Mutating a helical minibinder against a MaoC-like protein

The target was a MaoC-like protein from Aerococcus, possibly a single domain of it. All structures and changes in binding described here were computed, and none was measured.

Target sequence: MEAIYLENCQVGLTFKSRSYHLSEEEAINFAKKYDPQPFHLDKQAAEDSFFKQLCASGWLVTSIMMRLMVESIPFKHGDIGAGVTLNWTKPVYPGDDLHIEGEITDFKPSKSKSDRGIAYVSVKVINQENDVVLENESKVVVFSKDKDFS

Starting design: GLIEVPVDKDNLQGTMQKMFQAYQQVAEEYLEKFEEEDADEAEEEELLEQLMSLNAQMQANLELMWQAMLEQDEEDQ

The predicted pose of the binder on its target:
């Protein structure tokens, strides 16, 4: 997919990532280091919790989304974020296969500079059952193809 | 000067939280200036430079978190 910059950034452009397989070991290891809630670490604790089953940290799911976004949405000047919202809509479980689907939903050119604008990007993380598990709305600064930063 | 969030390699998640807090504050300010008809061009550019720096810091910290996660998987094998 060709890189995205100001002159080719169109509302309605769509993106789809590869599938990412989330192992139980990976989910537990992340939680041990970064989000050690009982329901992310121990199957019995999870069964006794609201979630009823061992589930992955929402922050791990977000981190997987971010990696897949970098791989799949080829902004020429990088993912220069100017705002983000996240909504975890469904638990993610060890063994799930996750991918993203993204769309440019709006675009606003700069009022003061003709070499930039903001792309509004909607990204959904989707599991193997075709369920949305995480919704993301991002604002990304895009520059003219030949923007010189030196 | 640019905002720098020191990386604590023993607490990469906490580092990411601090980076994200700074990012959200700067992003809000940048968007406000981006939408103003008569925004100060130098101020807008300074805020954009802060955003670019914070985005790069968060990406680097995320890569450290992925590498630490991969090293843990190898130890468990």

The 77-residue binder laid two helices across the target. From the first, Y23 hydrogen-bonded to the backbone of the target's G81–G83 strand, while F34 rested against the target's K108–S110, G117 and I118. The second helix ran from the target's basic residues K113 and R116, past a hydrophobic patch of I80, V141, F143 and F149, to a helical surface around S63 and F30. Each mutant was built on the best design so far, the working design, and compared with it.

1. The first mutant combined E45->K, L48->Y and Q72->E. E45 had formed a salt bridge with the target's R116, L48 lay against its V141 and F143, and Q72 touched its K33. Binding was predicted to be much weaker, and no reliable placement emerged. Lysine facing arginine, or a bulky tyrosine in the hydrophobic patch, could have been responsible.

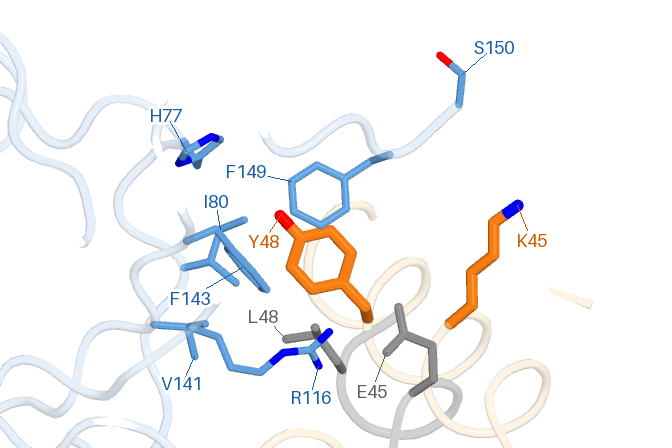
L48->Y and E45->K near the target's R116, V141 and F143, with old side chains gray, new ones orange and target residues blue. The close-ups each come from a single predicted structure, whose polar contacts are dashed; a bond that most other predictions lack is treated as absent in the text.

2. Q24->R, E44->M, L51->F and A68->I went in together. E44 had hydrogen-bonded to the target's S112, L51 met its A82, A68 grazed its K33 and Y34, and Q24 had no regular partner. The mutant came out far behind in the prediction, without a trustworthy binding position. Larger side chains may have crowded the interface, but no single mutation could be blamed.

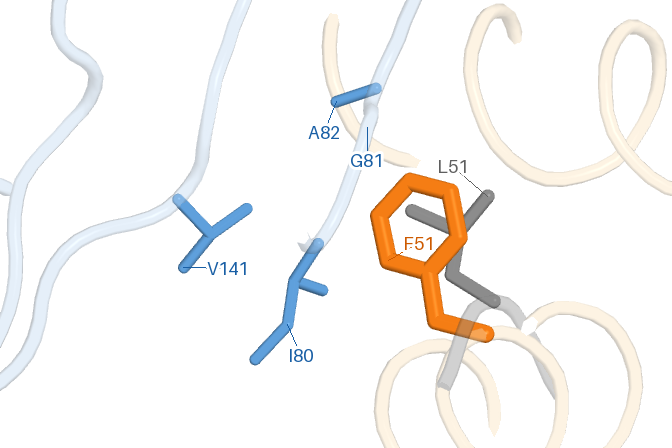
L51->F, overlaid on the earlier pose, with the target's I80, G81, A82 and V141.

3. Next came N55->S, Q59->K and W66->D. N55 had touched the target's I80 and hydrogen-bonded to its G81 backbone, W66 covered its S63 and I64, and Q59 made no lasting contact. The set was predicted to be severely damaging and left the placement uncertain. Replacing a broad aromatic ring with a small charged group plausibly cost hydrophobic contact.

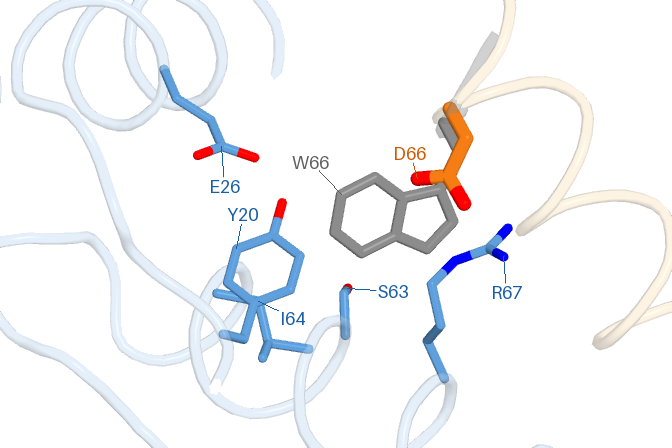
W66->D, overlaid on the earlier pose, with the target's Y20, S63, I64 and R67.

4. This mutant carried L31->D, A68->V and M69->T. L31 had rested against the target's A82 and K139, A68 brushed its K33 and Y34, and M69 reached its E26 and F30. The mutations were predicted to impair binding greatly, and no dependable complex was found. All three new residues suit helices less well than the old ones, and threonine lacks methionine's reach; either effect may have contributed.

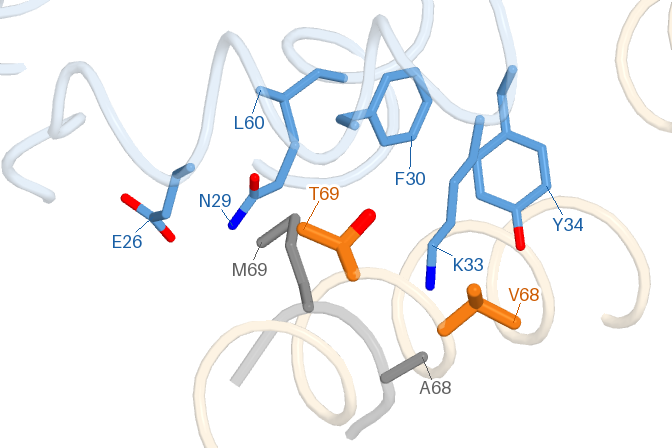
M69->T and A68->V with the target's E26, F30, K33 and Y34.

5. Y30->W, L51->F, E63->D and M69->Q were tried as a group. Y30 had only skimmed the target around R116 and V141, L51 met its A82, E63 paired with its R67, and M69 lay against its E26 and F30. Predicted binding fell sharply, with the binder's position unresolved. L51->F and the loss of M69 had each appeared in an earlier setback, but neither was isolated.

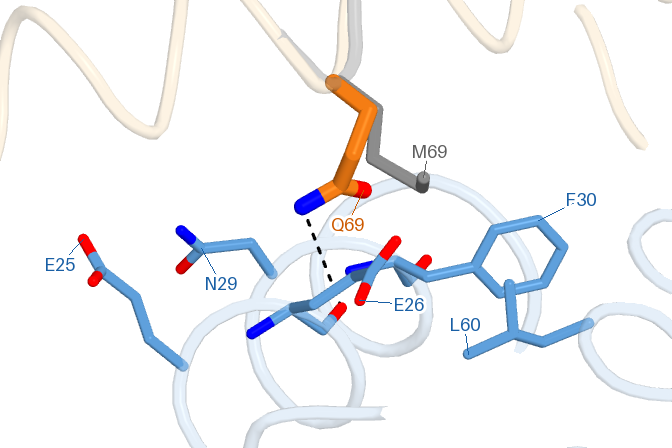
M69->Q with the target's E26, N29, F30 and L60.

6. E45->P, on its own, replaced the glutamate paired with the target's R116. The mutant was predicted to bind far more weakly and had no credible placement. Proline removed the charge and probably disturbed the second helix, since it cannot donate a backbone hydrogen bond. Lysine in mutant 1 had also removed this acid, so the salt bridge may have mattered in both.

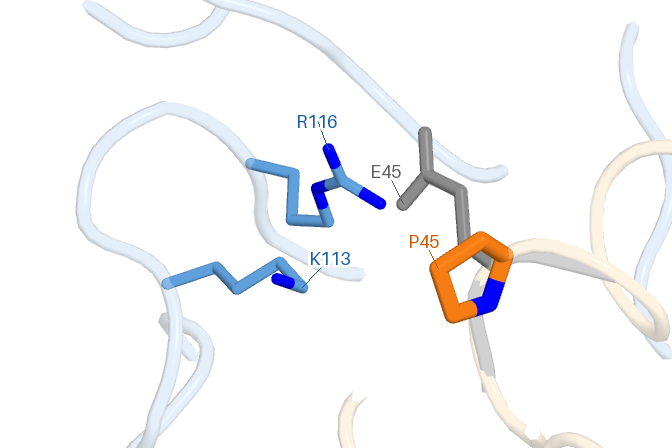
E45->P with the target's K113 and R116.

7. Q72->V changed a residue in the binder's tail that had touched the target's K33. It was predicted to be advantageous, and the mutant became the working design. Valine found no consistent partner, while the distant L48 gained contact with the target's R116. The contacts did not really explain the gain.

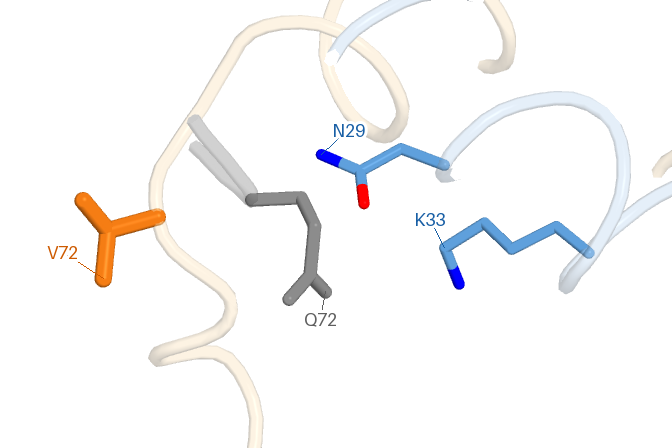
Q72->V with the target's N29 and K33.

8. N55->S was tested alone. The asparagine had lain against the target's I80 and G81 and hydrogen-bonded to the G81 backbone. This mutant came out far behind in the prediction, and its position could not be established. Serine is shorter, and in this design it may have been unable to maintain the link to the strand.

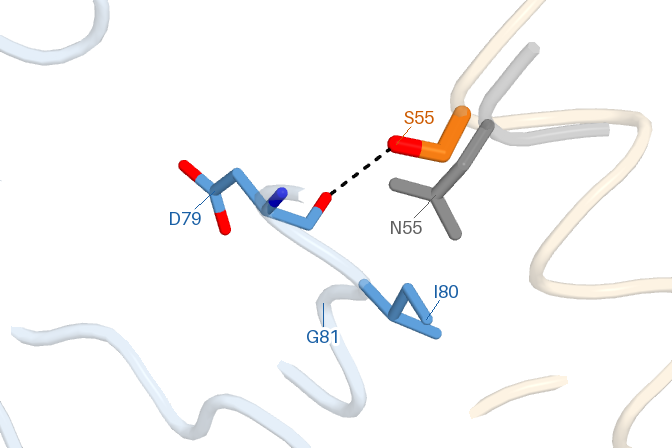
N55->S with the target's D79, I80 and G81.

9. L12->A, F20->M, A27->F and L31->E were introduced together. L12 had grazed the target's Y34, F20 touched its V84, A27 met its A82, and L31 met its A82 and K139. The mutant was predicted to bind more tightly, and all four mutations were carried forward. In a shifted pose, F27 lay against the target's I118, K139 and V141, while E31 formed salt bridges with its K108 and K139 and a hydrogen bond with its Y120. M20 reached the target's W59, A82 and L86, and A12 settled against its Y34. An aromatic ring on hydrophobic strand residues and an acid between lysines probably helped outweigh some lost backbone hydrogen bonds, though the credit could not be divided.

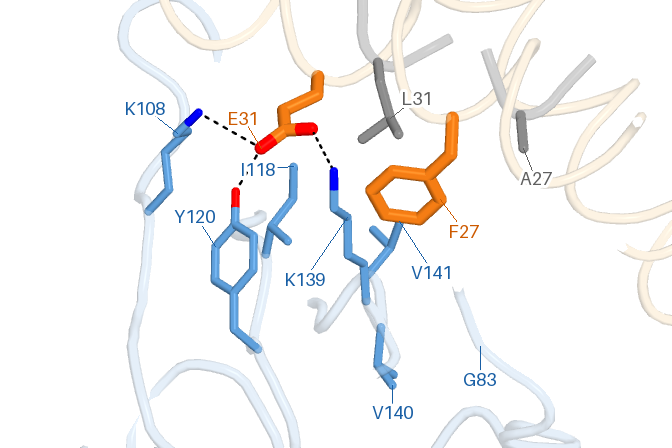
L31->E and A27->F with the target's K108, I118, Y120, K139 and V141.

10. N55->S was made in the new working design, where N55 only brushed the target's D79 and I80. It was predicted to impair binding and was dropped. Serine hydrogen-bonded to the target's D79 backbone and the binder's Y23 gained a bond to the I80 backbone, but E31 lost some contact with the target's Y120. Extra hydrogen bonds alone did not make a better prediction.

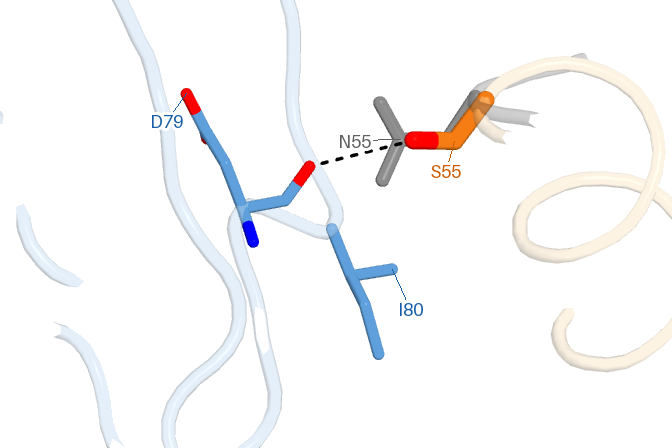
N55->S with the target's D79 and I80.

11. N11->K, E63->Q and L64->P followed. N11 had no regular partner, E63 skimmed the target's R67, and the backbone of L64 hydrogen-bonded to its Y34. The combination was predicted to be very damaging. The pose shifted, Q63 left R67, and P64 merely grazed Y34. Although F27 gained contacts, the binder's A12 lost Y34, and its Q13 and Q17 lost the target's W59. A proline within the second helix was the likeliest cause.

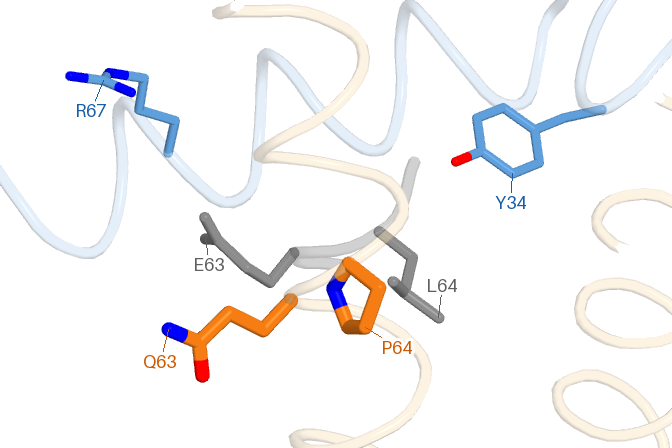
L64->P and E63->Q with the target's Y34 and R67.

12. E44->D shortened an acid that touched the target's K113 and formed a salt bridge with its R116. The mutation was predicted to be tolerated, with little change overall, and was not adopted. Aspartate kept both interactions, though some contacts elsewhere lapsed. Here charge seemed to matter more than length.

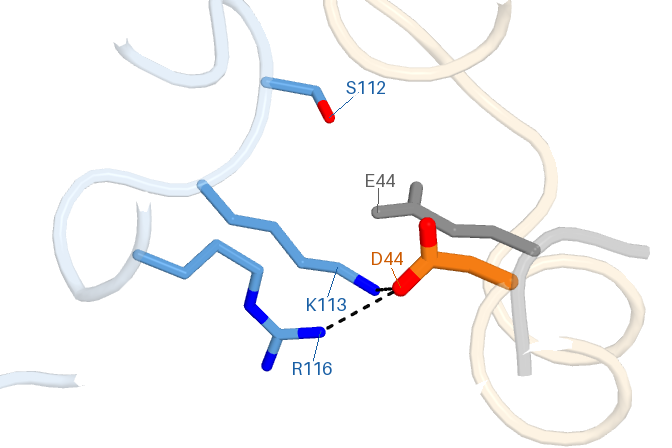
E44->D with the target's S112, K113 and R116.

13. This mutant combined M20->Q, E35->D, E37->L and L48->M. M20 had contacted the target's W59, A82 and L86, E35 paired with its K108 and K111, E37 touched its K111, and L48 met its F143. Much weaker binding was predicted. The pose moved: Q20 only brushed W59, D35 kept just the K108 bridge, L37 hardly reached K111, and M48 switched to the target's V141. A polar residue at a hydrophobic site and poorer pairing with the lysines probably added up.

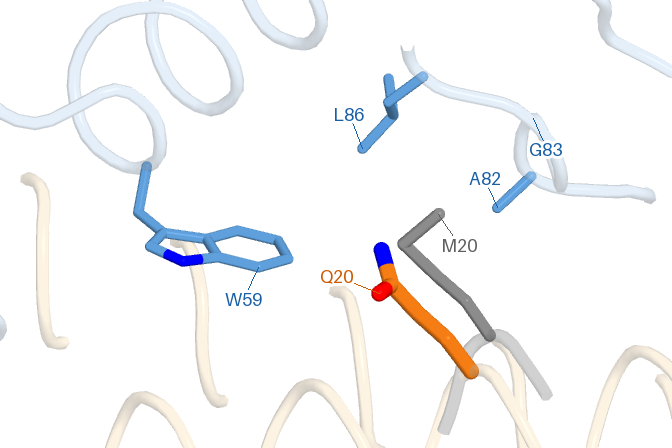
M20->Q with the target's W59, A82, G83 and L86.

14. Y23->S, E44->D and L62->N came next. Y23 by now only grazed the target's K139, E44 engaged its K113 and R116, and L62 lay against its S63 and M66. The mutant came out ahead in the prediction and became the working design. S23 hydrogen-bonded to the target's G81 backbone, and N62 bonded to both backbone and side chain of its S63 while staying against M66. D44 kept the glutamate's contacts, and the binder's K9 and Q13 gained hydrogen bonds to the target's Y34. Since E44->D alone had been neutral, the new polar residues at 23 and 62 were the likelier contributors.

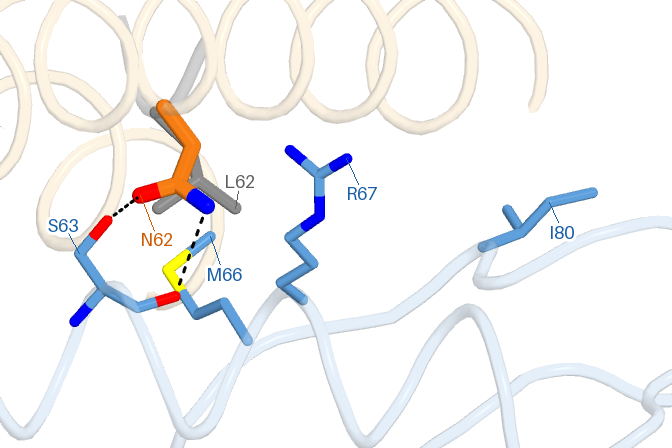
L62->N with the target's S63, M66, R67 and I80.

15. Q24->M, F27->R, N55->K and L70->I were made together. F27 had covered the target's G81, A82, I118 and K139–V141, and N55 was bonded to its G81 backbone. Q24 skimmed the target's A82–V84, and L70 its E26 and N29. The set was predicted to impair binding severely, with no convincing placement. Arginine in a largely hydrophobic site beside the target's K139 was a probable offender.

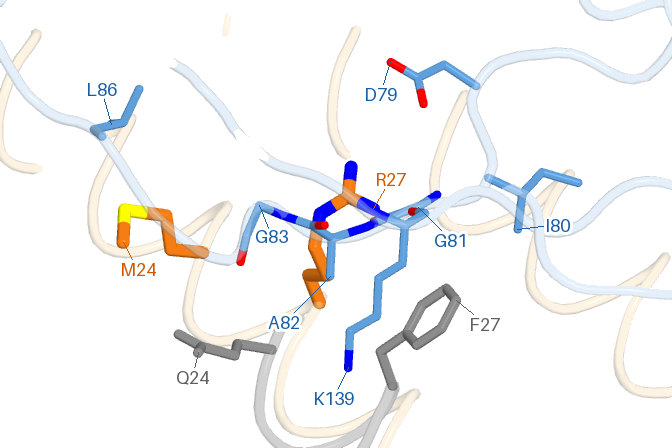
F27->R and Q24->M, overlaid on the earlier pose, with the target's G81, A82, G83 and K139.

16. K9->E, K33->V and V72->G altered the edges of the interface. K9 had hydrogen-bonded through its backbone to the target's Y34, K33 brushed its S112, and V72 brushed its E25 and N29. Predicted binding was essentially unchanged, and the working design stayed. E9 kept the bond, which needs no particular side chain, while V33 and G72 remained marginal. Gains and losses elsewhere apparently balanced.

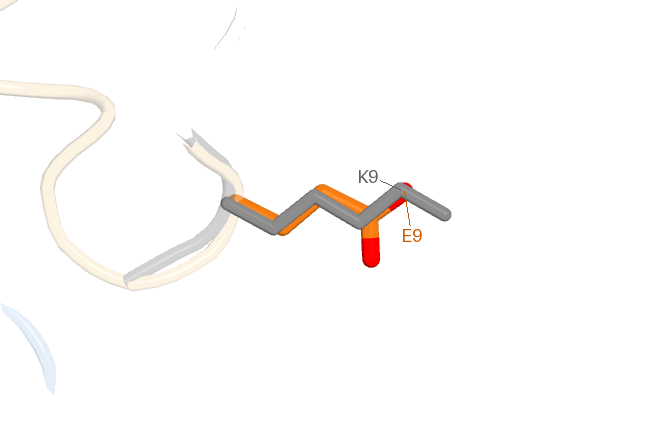
K9->E, with no target residue close enough to be drawn.

17. N55->S was tried again, with N55 now against the target's I80 and G81 and bonded to the G81 backbone. This time it was predicted to be tolerated, but brought no advantage and was not kept. Serine hydrogen-bonded to the backbone of both D79 and G81 on the target. Its cost evidently depended on the surrounding design, perhaps on whether it could reach G81.

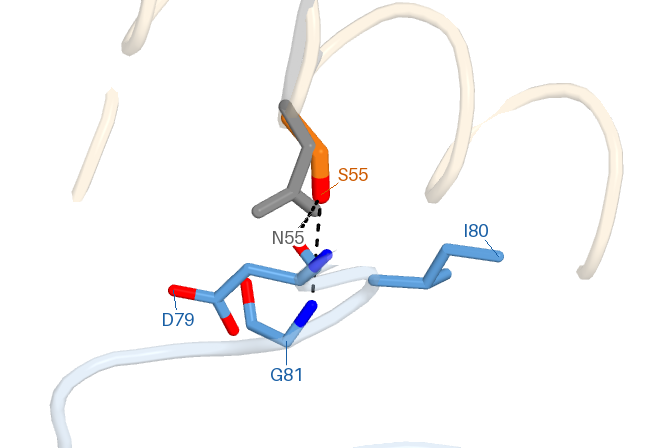
N55->S with the target's D79, I80 and G81.

18. K9->E and K33->V returned, now with Q25->A. The backbone of K9 had bonded to the target's Y34, K33 grazed its S112, and Q25 had no lasting partner. The mutant was predicted to bind far more weakly and could not be placed reliably. It differed from mutant 16 only in having A25 and retaining V72, and the contacts offered no explanation.

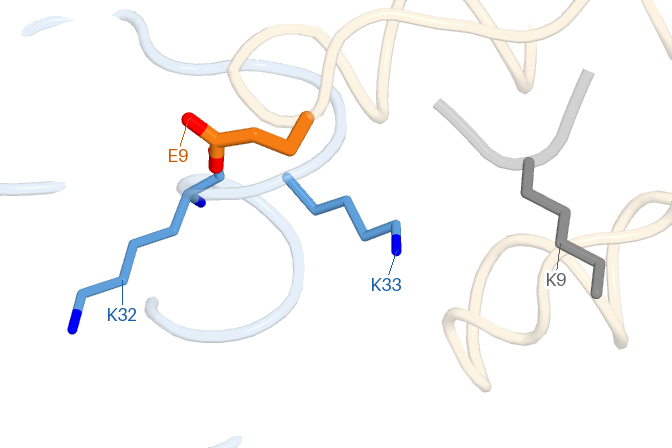
K9->E, overlaid on the earlier pose, with the target's K32 and K33.

19. Q24->L, Y30->D, D44->W and M69->Y were combined. Y30 had hydrogen-bonded to the target's R116 and touched its V141, and D44 engaged its K113 and R116. M69 lay against the target's E26 and L60, while Q24 skimmed its A82–V84. The mutant came out far behind in the prediction, with no dependable pose. Losing a salt bridge and an aromatic contact, while adding bulky rings elsewhere, may have been too much at once.

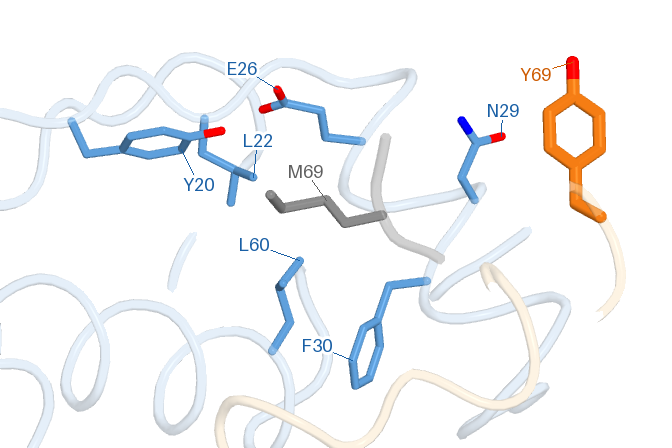
M69->Y, overlaid on the earlier pose, with the target's E26, N29, F30 and L60.

The best design overall was mutant 14, carrying L12->A, F20->M, Y23->S, A27->F, L31->E, E44->D, L62->N and Q72->V. It was predicted to bind much more tightly than the starting design, with a confidently modelled interface.

Final design: GLIEVPVDKDNAQGTMQKMMQASQQVFEEYEEKFEEEDADEAEDEELLEQLMSLNAQMQANNELMWQAMLEVDEEDQ

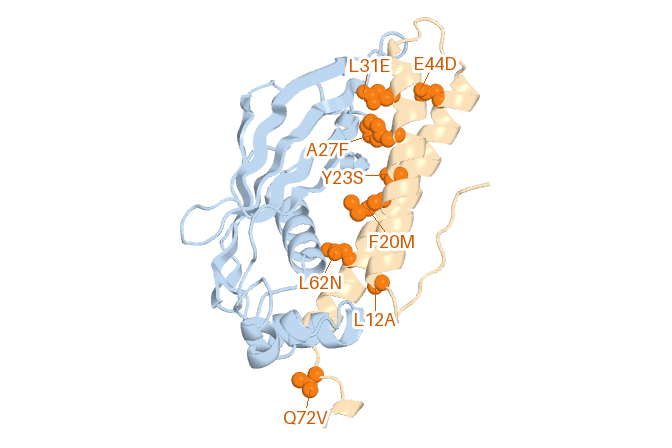
The whole final complex, with the target pale blue, the binder pale orange and side chains that differ from the start as orange spheres.

Most mutations came in groups, so the preferences at individual positions were largely inferred. The predictions favored aromatic residues at binder positions 27, 30 and 34, over the target's strands around I118 and V141. They also favored hydrophobic side chains at 20, 48 and 52, against the target's L86, F143, I80 and F149, with W66 and M69 covering its helices.

Around those contacts, the predictions favored acids facing the target's basic residues: glutamate at 31 and 35 for K108, K139 and K111, and either acid at 44 for R116. Small polar side chains suited the target's exposed backbone, with serine at 23 and asparagine at 55 bonding to G81, and asparagine at 62 bonding to S63. Serine at 55 was at best neutral.

The predictions argued against proline within the second helix, charged or polar replacements at the hydrophobic positions 20, 27, 66 and 69, and removing the acids near the target's R116.